Sequence variants of a minibinder against the BAI1-associated protein 3 MHD2 domain

The target is the MHD2 domain of human BAI1-associated protein 3: DEAVAPLMKYLDEKLALLNASLVKGNLSRVLEALWELLLQAILQALGANRDVSADFYSRFHFTLEALVSFFHAEGQGLPLESLRDGSYKRLKEELRLHKCSTRECIEQF

The starting minibinder, our first template, is: SQELLEALLEIILLAVQALSTSSPEEKKRYAELFEEAVREFYKQFGGNEQLVKFMTAFRKEVMKQLSNN

Predicted structure:
């Protein structure tokens, strides 16, 4: 889809920079770098798209949880606490805010 | 480790595209490309027990999520 193309371009650009700096051979460090890159790319794509529907938010939420399960890989990948901290929390908040702006946020300020 | 990073990125992006597309035909095509990339990963890294265990679990989770869509 059109939303996926900007994500792929962003990842290609940032991955080239990271390849020059990565140290040899630790699966966990590679996965951590990829997780952070993926989350930042998703955040950038959200800023570039009209992602205002509740249906879009729900699909993105489920996709994000699927990605957590992929990177956790039944304990063979990253710990769940690492995956759900940092940028993940920010991404979840950005998704919540986009939903609120389109559906009259219940928590009016 | 550059080779590992590139292989994993390709596989992850194919999984994301398969999850993200609404077209059943395109979803099937991305899932097939994903499986092919996983097979190539095993050919390249199959001598590393940690990487094999990871990819096996990773693939299992991806295929489970794709079947739920």
């Amino acid at each position: 889809d059109e939303a996926v193309a900007p994500l792929m371009k962003y990842l290609d650009e940032k991955l080239a920079l990271l390849n020059a700096s990565l140290v040899k051979g630790n699966l966990s460090r590679v996965l951590e770098a990829l997780w952070e890159l993926l989350l930042q790319a998703i955040l950038q794509a959200l800023g570039a798209n009209r992602d205002v529907s509740a249906d879009f938010y729900s699909r993105f939420h489920f996709t994000l949880e699927a990605l957590v399960s992929f990177f956790h890989a039944e304990g063979q990948g990253l710990p769940l606490e690492s995956l759900r901290d940092g940028s993940y929390k920010r991404l979840k908040e950005e998704l919540r805010l986009h939903k609120c702006s389109t559906r009259e946020c219940i928590e009016q300020f | 480790s550059q080779e590992l990073l590139e292989a994993l990125l390709e596989i992850i992006l194919l999984a994301v595209q398969a999850l993200s597309t609404s077209s059943p035909e395109e979803k099937k095509r991305y899932a097939e490309l994903f499986e092919e990339a996983v097979r190539e990963f095993y050919k390249q890294f199959g001598g590393n027990e940690q990487l094999v265990k990871f990819m096996t679990a990773f693939r299992k989770e991806v295929m489970k999520q794709l079947s739920n869509n």

Every structure and binding outcome here comes from computation rather than measurement.

1. Binding with E6Y, L13Y and V16L is predicted to worsen. In binder helix 1, Glu6 and Leu13 have no steady partners, whereas Tyr6 reaches target Met8, Asp12 and Leu15, and Tyr13 reaches target Ala3, Val4 and Leu7. Leu16 sits more firmly on target Leu67. However, binder Leu5 and Glu61 lose packing, so the added bulk may shift the binder. The template stays.

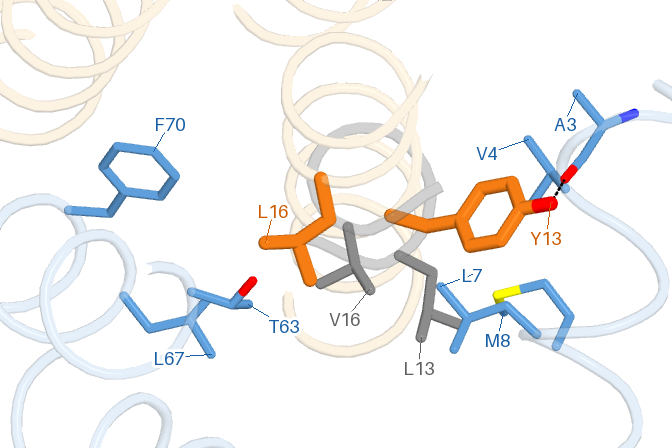
L13Y and V16L near target Ala3, Val4, Leu7 and Leu67, with old side chains gray, new ones orange and target residues blue. Each close-up shows one of several predicted models, with close polar atoms joined by dashes; the discussion ignores those that don't recur across predictions.

2. L5F with K53R seems to help predicted binding. Leu5 touches target Val30 and Leu34, while the larger Phe5 also covers Leu15, Leu18, Leu22 and Ala33 in that hydrophobic patch. In binder helix 3, Arg53 hydrogen-bonds to target Gln76, where lysine only rests against it. Either mutation could be responsible, and both enter the template.

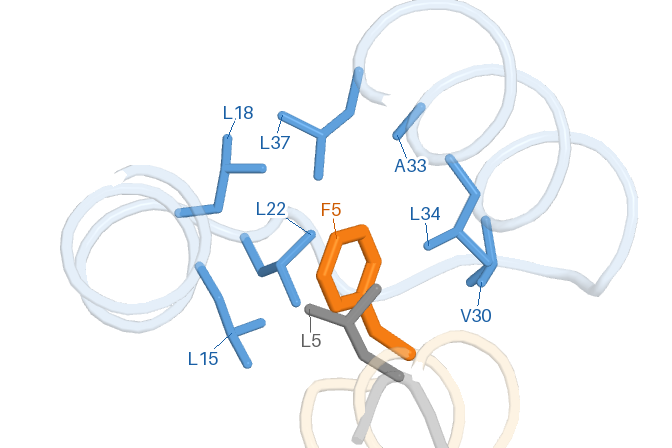
L5F among target Leu15, Leu18, Leu22, Val30, Ala33 and Leu34.

3. The Q2E and F5L variant is predicted to bind about as well as the template. Binder position 2 only grazes the target either way, and Leu5 keeps much of the ring's patch, including target Val30 and Leu34. This hints that Arg53 matters in step 2, though Q2E blurs the comparison. Neither mutation is kept.

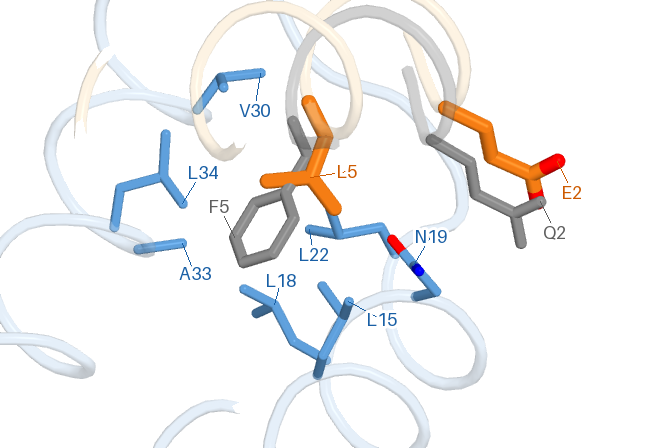
F5L and Q2E near target Leu18, Asn19, Leu22, Val30 and Leu34.

4. Consider F5L with F54S. Predicted affinity falls far below the template's, and the binder has no reliable placement. In the template, Phe54 of helix 3 spans target Leu27, Leu31, Ala73, Gln76 and Gly77, a space that small, polar serine cannot fill. Since step 3 tolerates F5L, losing Phe54 is the likely cause.

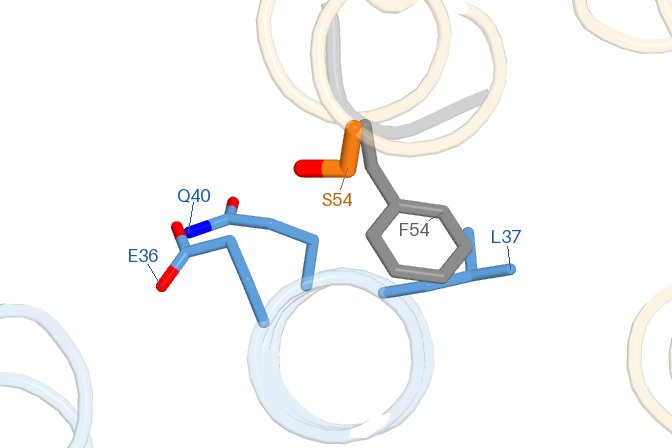
F54S with target Glu36, Leu37 and Gln40, the old binder overlaid on the new pose.

5. The predicted effect of I12S, K60R and E61K on binding is favorable. Binder Ile12 leans on target Phe71, which Ser12 only brushes, and Arg60 preserves the salt bridge to target Glu74. Lys61 replaces a negative charge beside that same glutamate while still touching target Phe70. Relief of repulsion is plausible, but no mutation is isolated. All three join the template.

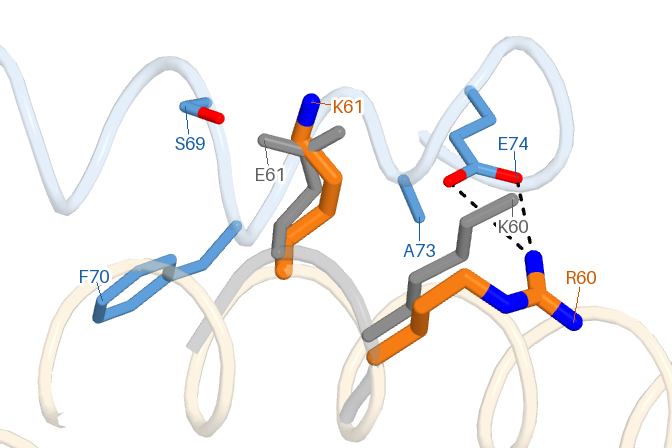
E61K and K60R beside target Ser69, Phe70, Ala73 and Glu74.

6. If S12L, Q50W and R60N are tested together, they are expected to come out far behind the template. No dependable pose emerges. Asn60 cannot form the salt bridge to target Glu74, and bulky Trp50 replaces a glutamine that hydrogen-bonds to the backbone of target Lys24. Leu12 resembles the original isoleucine, making it a weaker suspect.

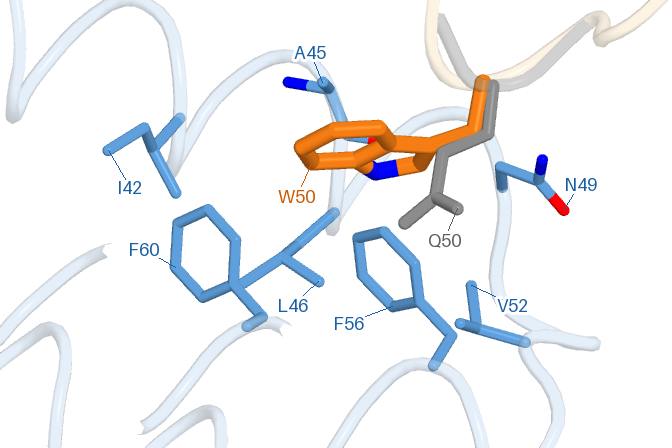
Q50W with target Ile42, Leu46, Phe56 and Phe60, the old binder overlaid on the new pose.

7. Binding with S1D, F5E and F58I is predicted to worsen sharply, leaving the pose uncertain. Binder Ser1 is peripheral, but Glu5 would bring charge to the hydrophobic patch around target Leu34. Ile58 removes the ring lying against target Phe70 and Phe71. Either change could be costly.

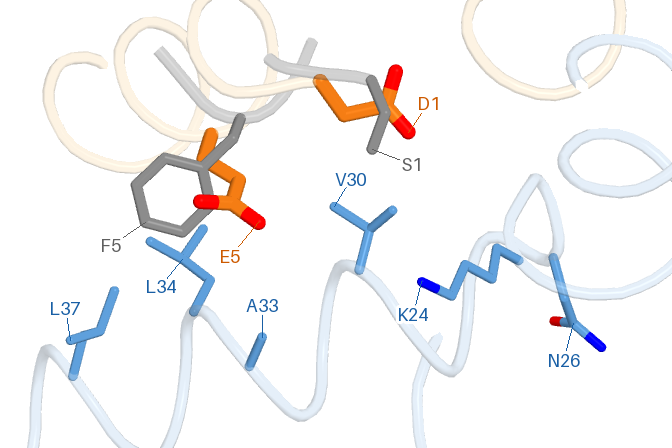
F5E and S1D near target Asn26, Val30, Ala33 and Leu34.

8. R53E with F58I seems to hurt predicted binding badly, again without a trustworthy pose. The binder gives up both the arginine bonded to target Gln76 and the ring against target Phe70 and Phe71. Two large losses now share F58I, which implicates Phe58 without isolating it.

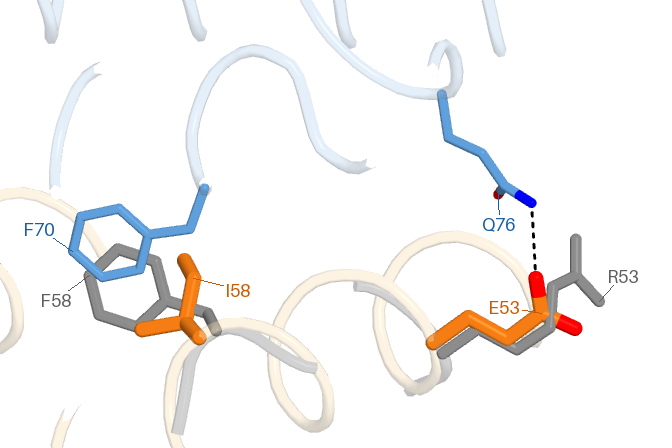
F58I and R53E with target Phe70 and Gln76, the old binder overlaid on the new pose.

9. The S20Y, Q50D and R53N variant binds slightly worse in the prediction. Tyr20 in helix 1 gains target Phe56, Arg59 and Phe60. The shorter Asp50 and Asn53, however, lose the hydrogen bonds to target Lys24 and Gln76, which may outweigh that gain. The step 5 template stays.

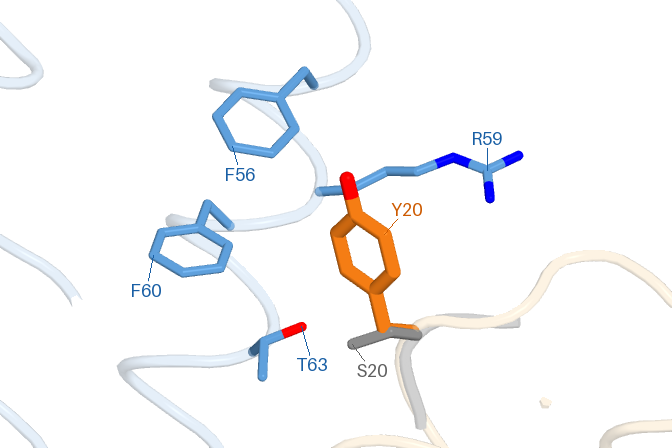
S20Y with target Phe56, Arg59, Phe60 and Thr63, the old binder overlaid on the new pose.

10. Consider A57W with N69V. Computed affinity is greatly lowered, and no convincing complex forms. Binder Ala57 fits against target Ala73, Glu74 and Gln76, probably leaving no room for tryptophan. The binder's terminal Asn69, which touches target Phe62, looks a less likely cause.

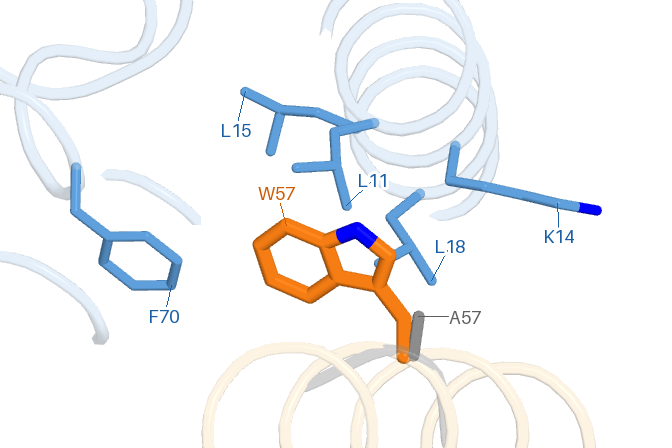
A57W with target Leu11, Lys14, Leu15 and Leu18, the old binder overlaid on the new pose.

11. The modelled effect of F54G and A57W on binding is strongly detrimental, with the pose unresolved. Glycine strips away the ring that meets target Leu27 and Leu31, and may loosen helix 3. Tryptophan one turn along apparently cannot stand in for it.

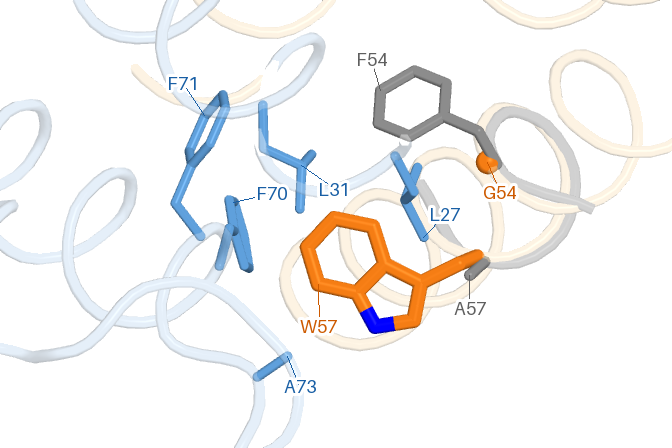
A57W and F54G with target Leu27, Leu31, Phe70 and Phe71, the old binder overlaid on the new pose.

12. If F5Q and L9A are tested, they are predicted to come out level with the template. Both positions let go of target Leu37, though Gln5 touches target Leu18 and Val30. Binder Leu13 and Val16 pick up target Leu7 and Leu38, perhaps compensating. This end of helix 1 looks adaptable, but the template is unchanged.

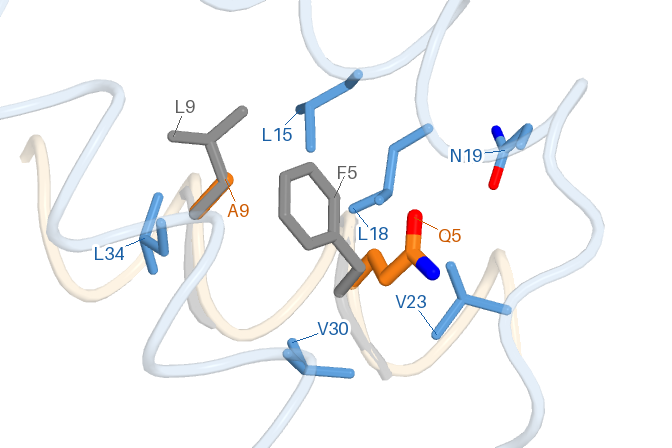
F5Q and L9A with target Leu15, Leu18, Val30 and Leu34, the old binder overlaid on the new pose.

13. Binding with S20D and Q65V is predicted to worsen. Asp20 gains hydrogen bonds to target Thr63 and, through its backbone, Arg59. Meanwhile Val65 loses glutamine's contact with target Ala66, and binder Arg60 stops packing against target Glu74. Short, branched valine may suit helix 3 poorly, although the aspartate could also contribute.

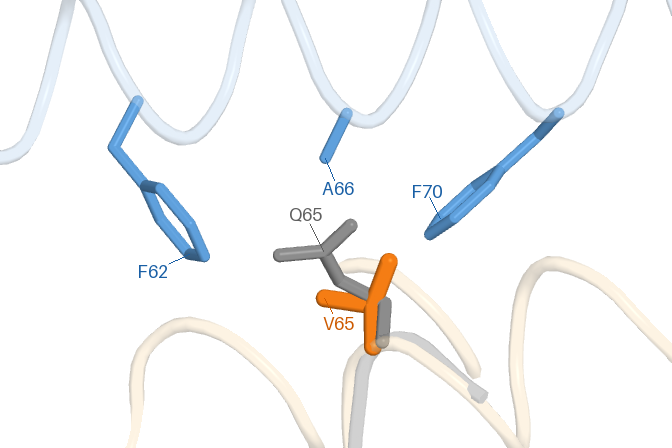
Q65V beside target Phe62, Ala66 and Phe70.

14. L9K with S20M seems to help predicted binding slightly. Lys9 keeps leucine's contacts with target Leu34 and Leu37, presumably through its aliphatic stem. Where Ser20 only skims target Thr63, Met20 lies across target Arg59, Phe60 and Thr63, with a backbone hydrogen bond to that arginine. The extra packing may explain the gain, and both mutations enter the template.

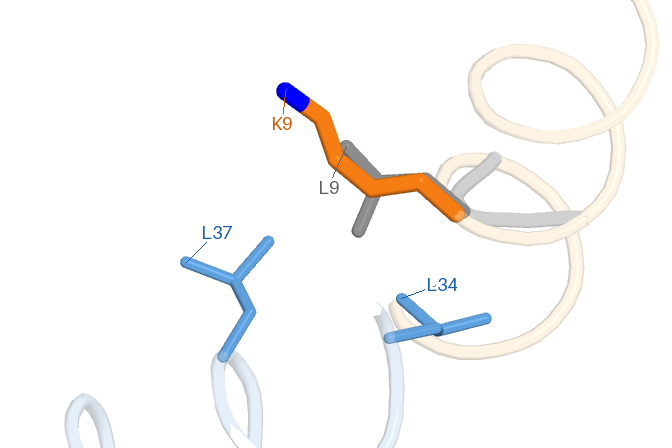
L9K beside target Leu34 and Leu37.

15. The F5M and M20V variant is expected to bind about as well as this template. Met5 retains target Val30 and Ala33 but loses Leu34 and Leu37. Val20 keeps target Thr63 and the backbone hydrogen bond, but not target Phe60. A new hydrogen bond from binder Ser1 to target Asn26 may offset the reduced packing. Neither mutation is kept.

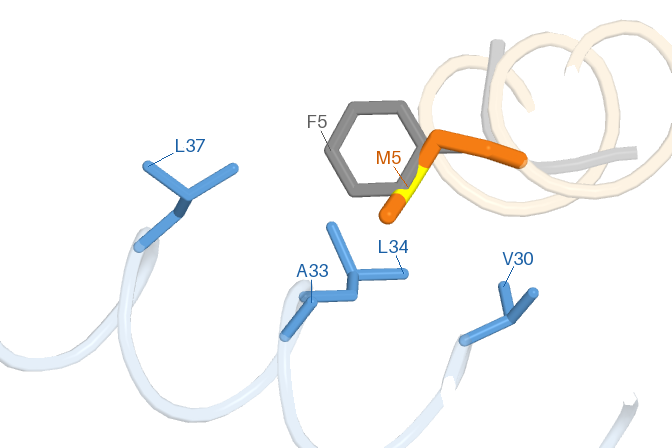
F5M beside target Val30, Ala33, Leu34 and Leu37.

16. Consider F5L, K61E and Q65F. Predicted affinity is about unchanged. Leu5 keeps target Val30 and Leu34, Glu61 returns negative charge beside target Glu74, and Phe65 adds target Ser69 to glutamine's contacts. Either the new ring offsets the repulsion, or that charge matters less than step 5 suggests. The template stays.

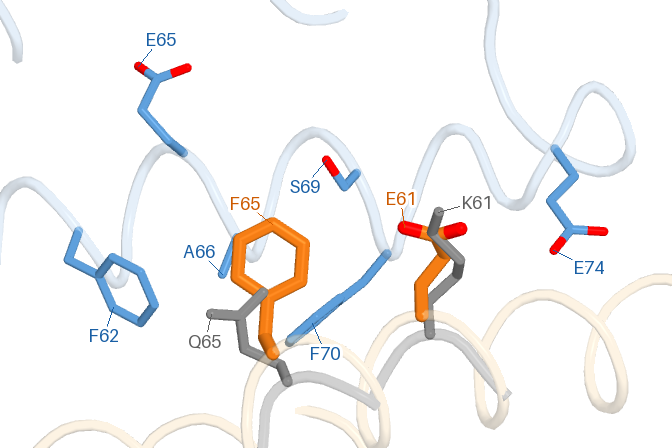
Q65F and K61E near target Phe62, Ala66, Ser69, Phe70 and Glu74.

The best design comes from step 14 and carries L5F, L9K, I12S, S20M, K53R, K60R and E61K. It has a confidently modelled interface and is predicted to bind far better than the start: SQELFEALKEISLLAVQALMTSSPEEKKRYAELFEEAVREFYKQFGGNEQLVRFMTAFRRKVMKQLSNN

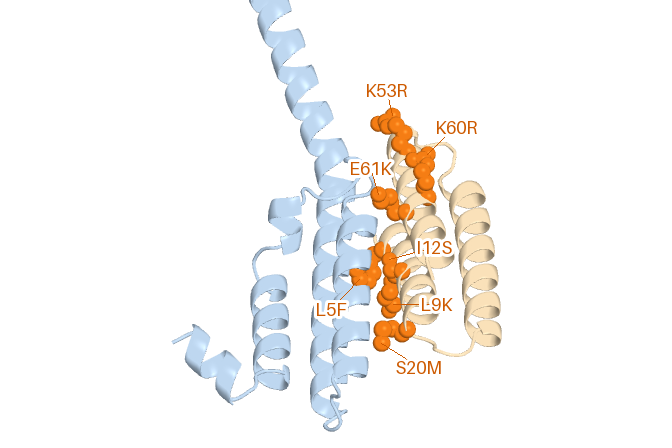
The final complex, with the target pale blue, the binder pale orange and side chains that differ from the start as orange spheres.

The predictions favor a binder anchored by helix 3, although every inference rests on combined mutations. They favor phenylalanine at 54 against target Leu27 and Leu31, phenylalanine at 58 against target Phe70 and Phe71, and a small alanine at 57. Around that core, long polar side chains do well: Gln50 by target Lys24, Arg53 at target Gln76, and a positive residue at 60, and perhaps 61, by target Glu74.

Helix 1 is more forgiving. Binder position 5 accepts phenylalanine, leucine, methionine or glutamine near target Val30, position 9 accepts leucine, lysine or alanine, and position 20 suits methionine or valine by target Thr63. The predictions disfavor shrinking the binder's core rings, placing tryptophan at 57, or shortening the polar side chains of helix 3, even when helix 1 gains contacts in exchange.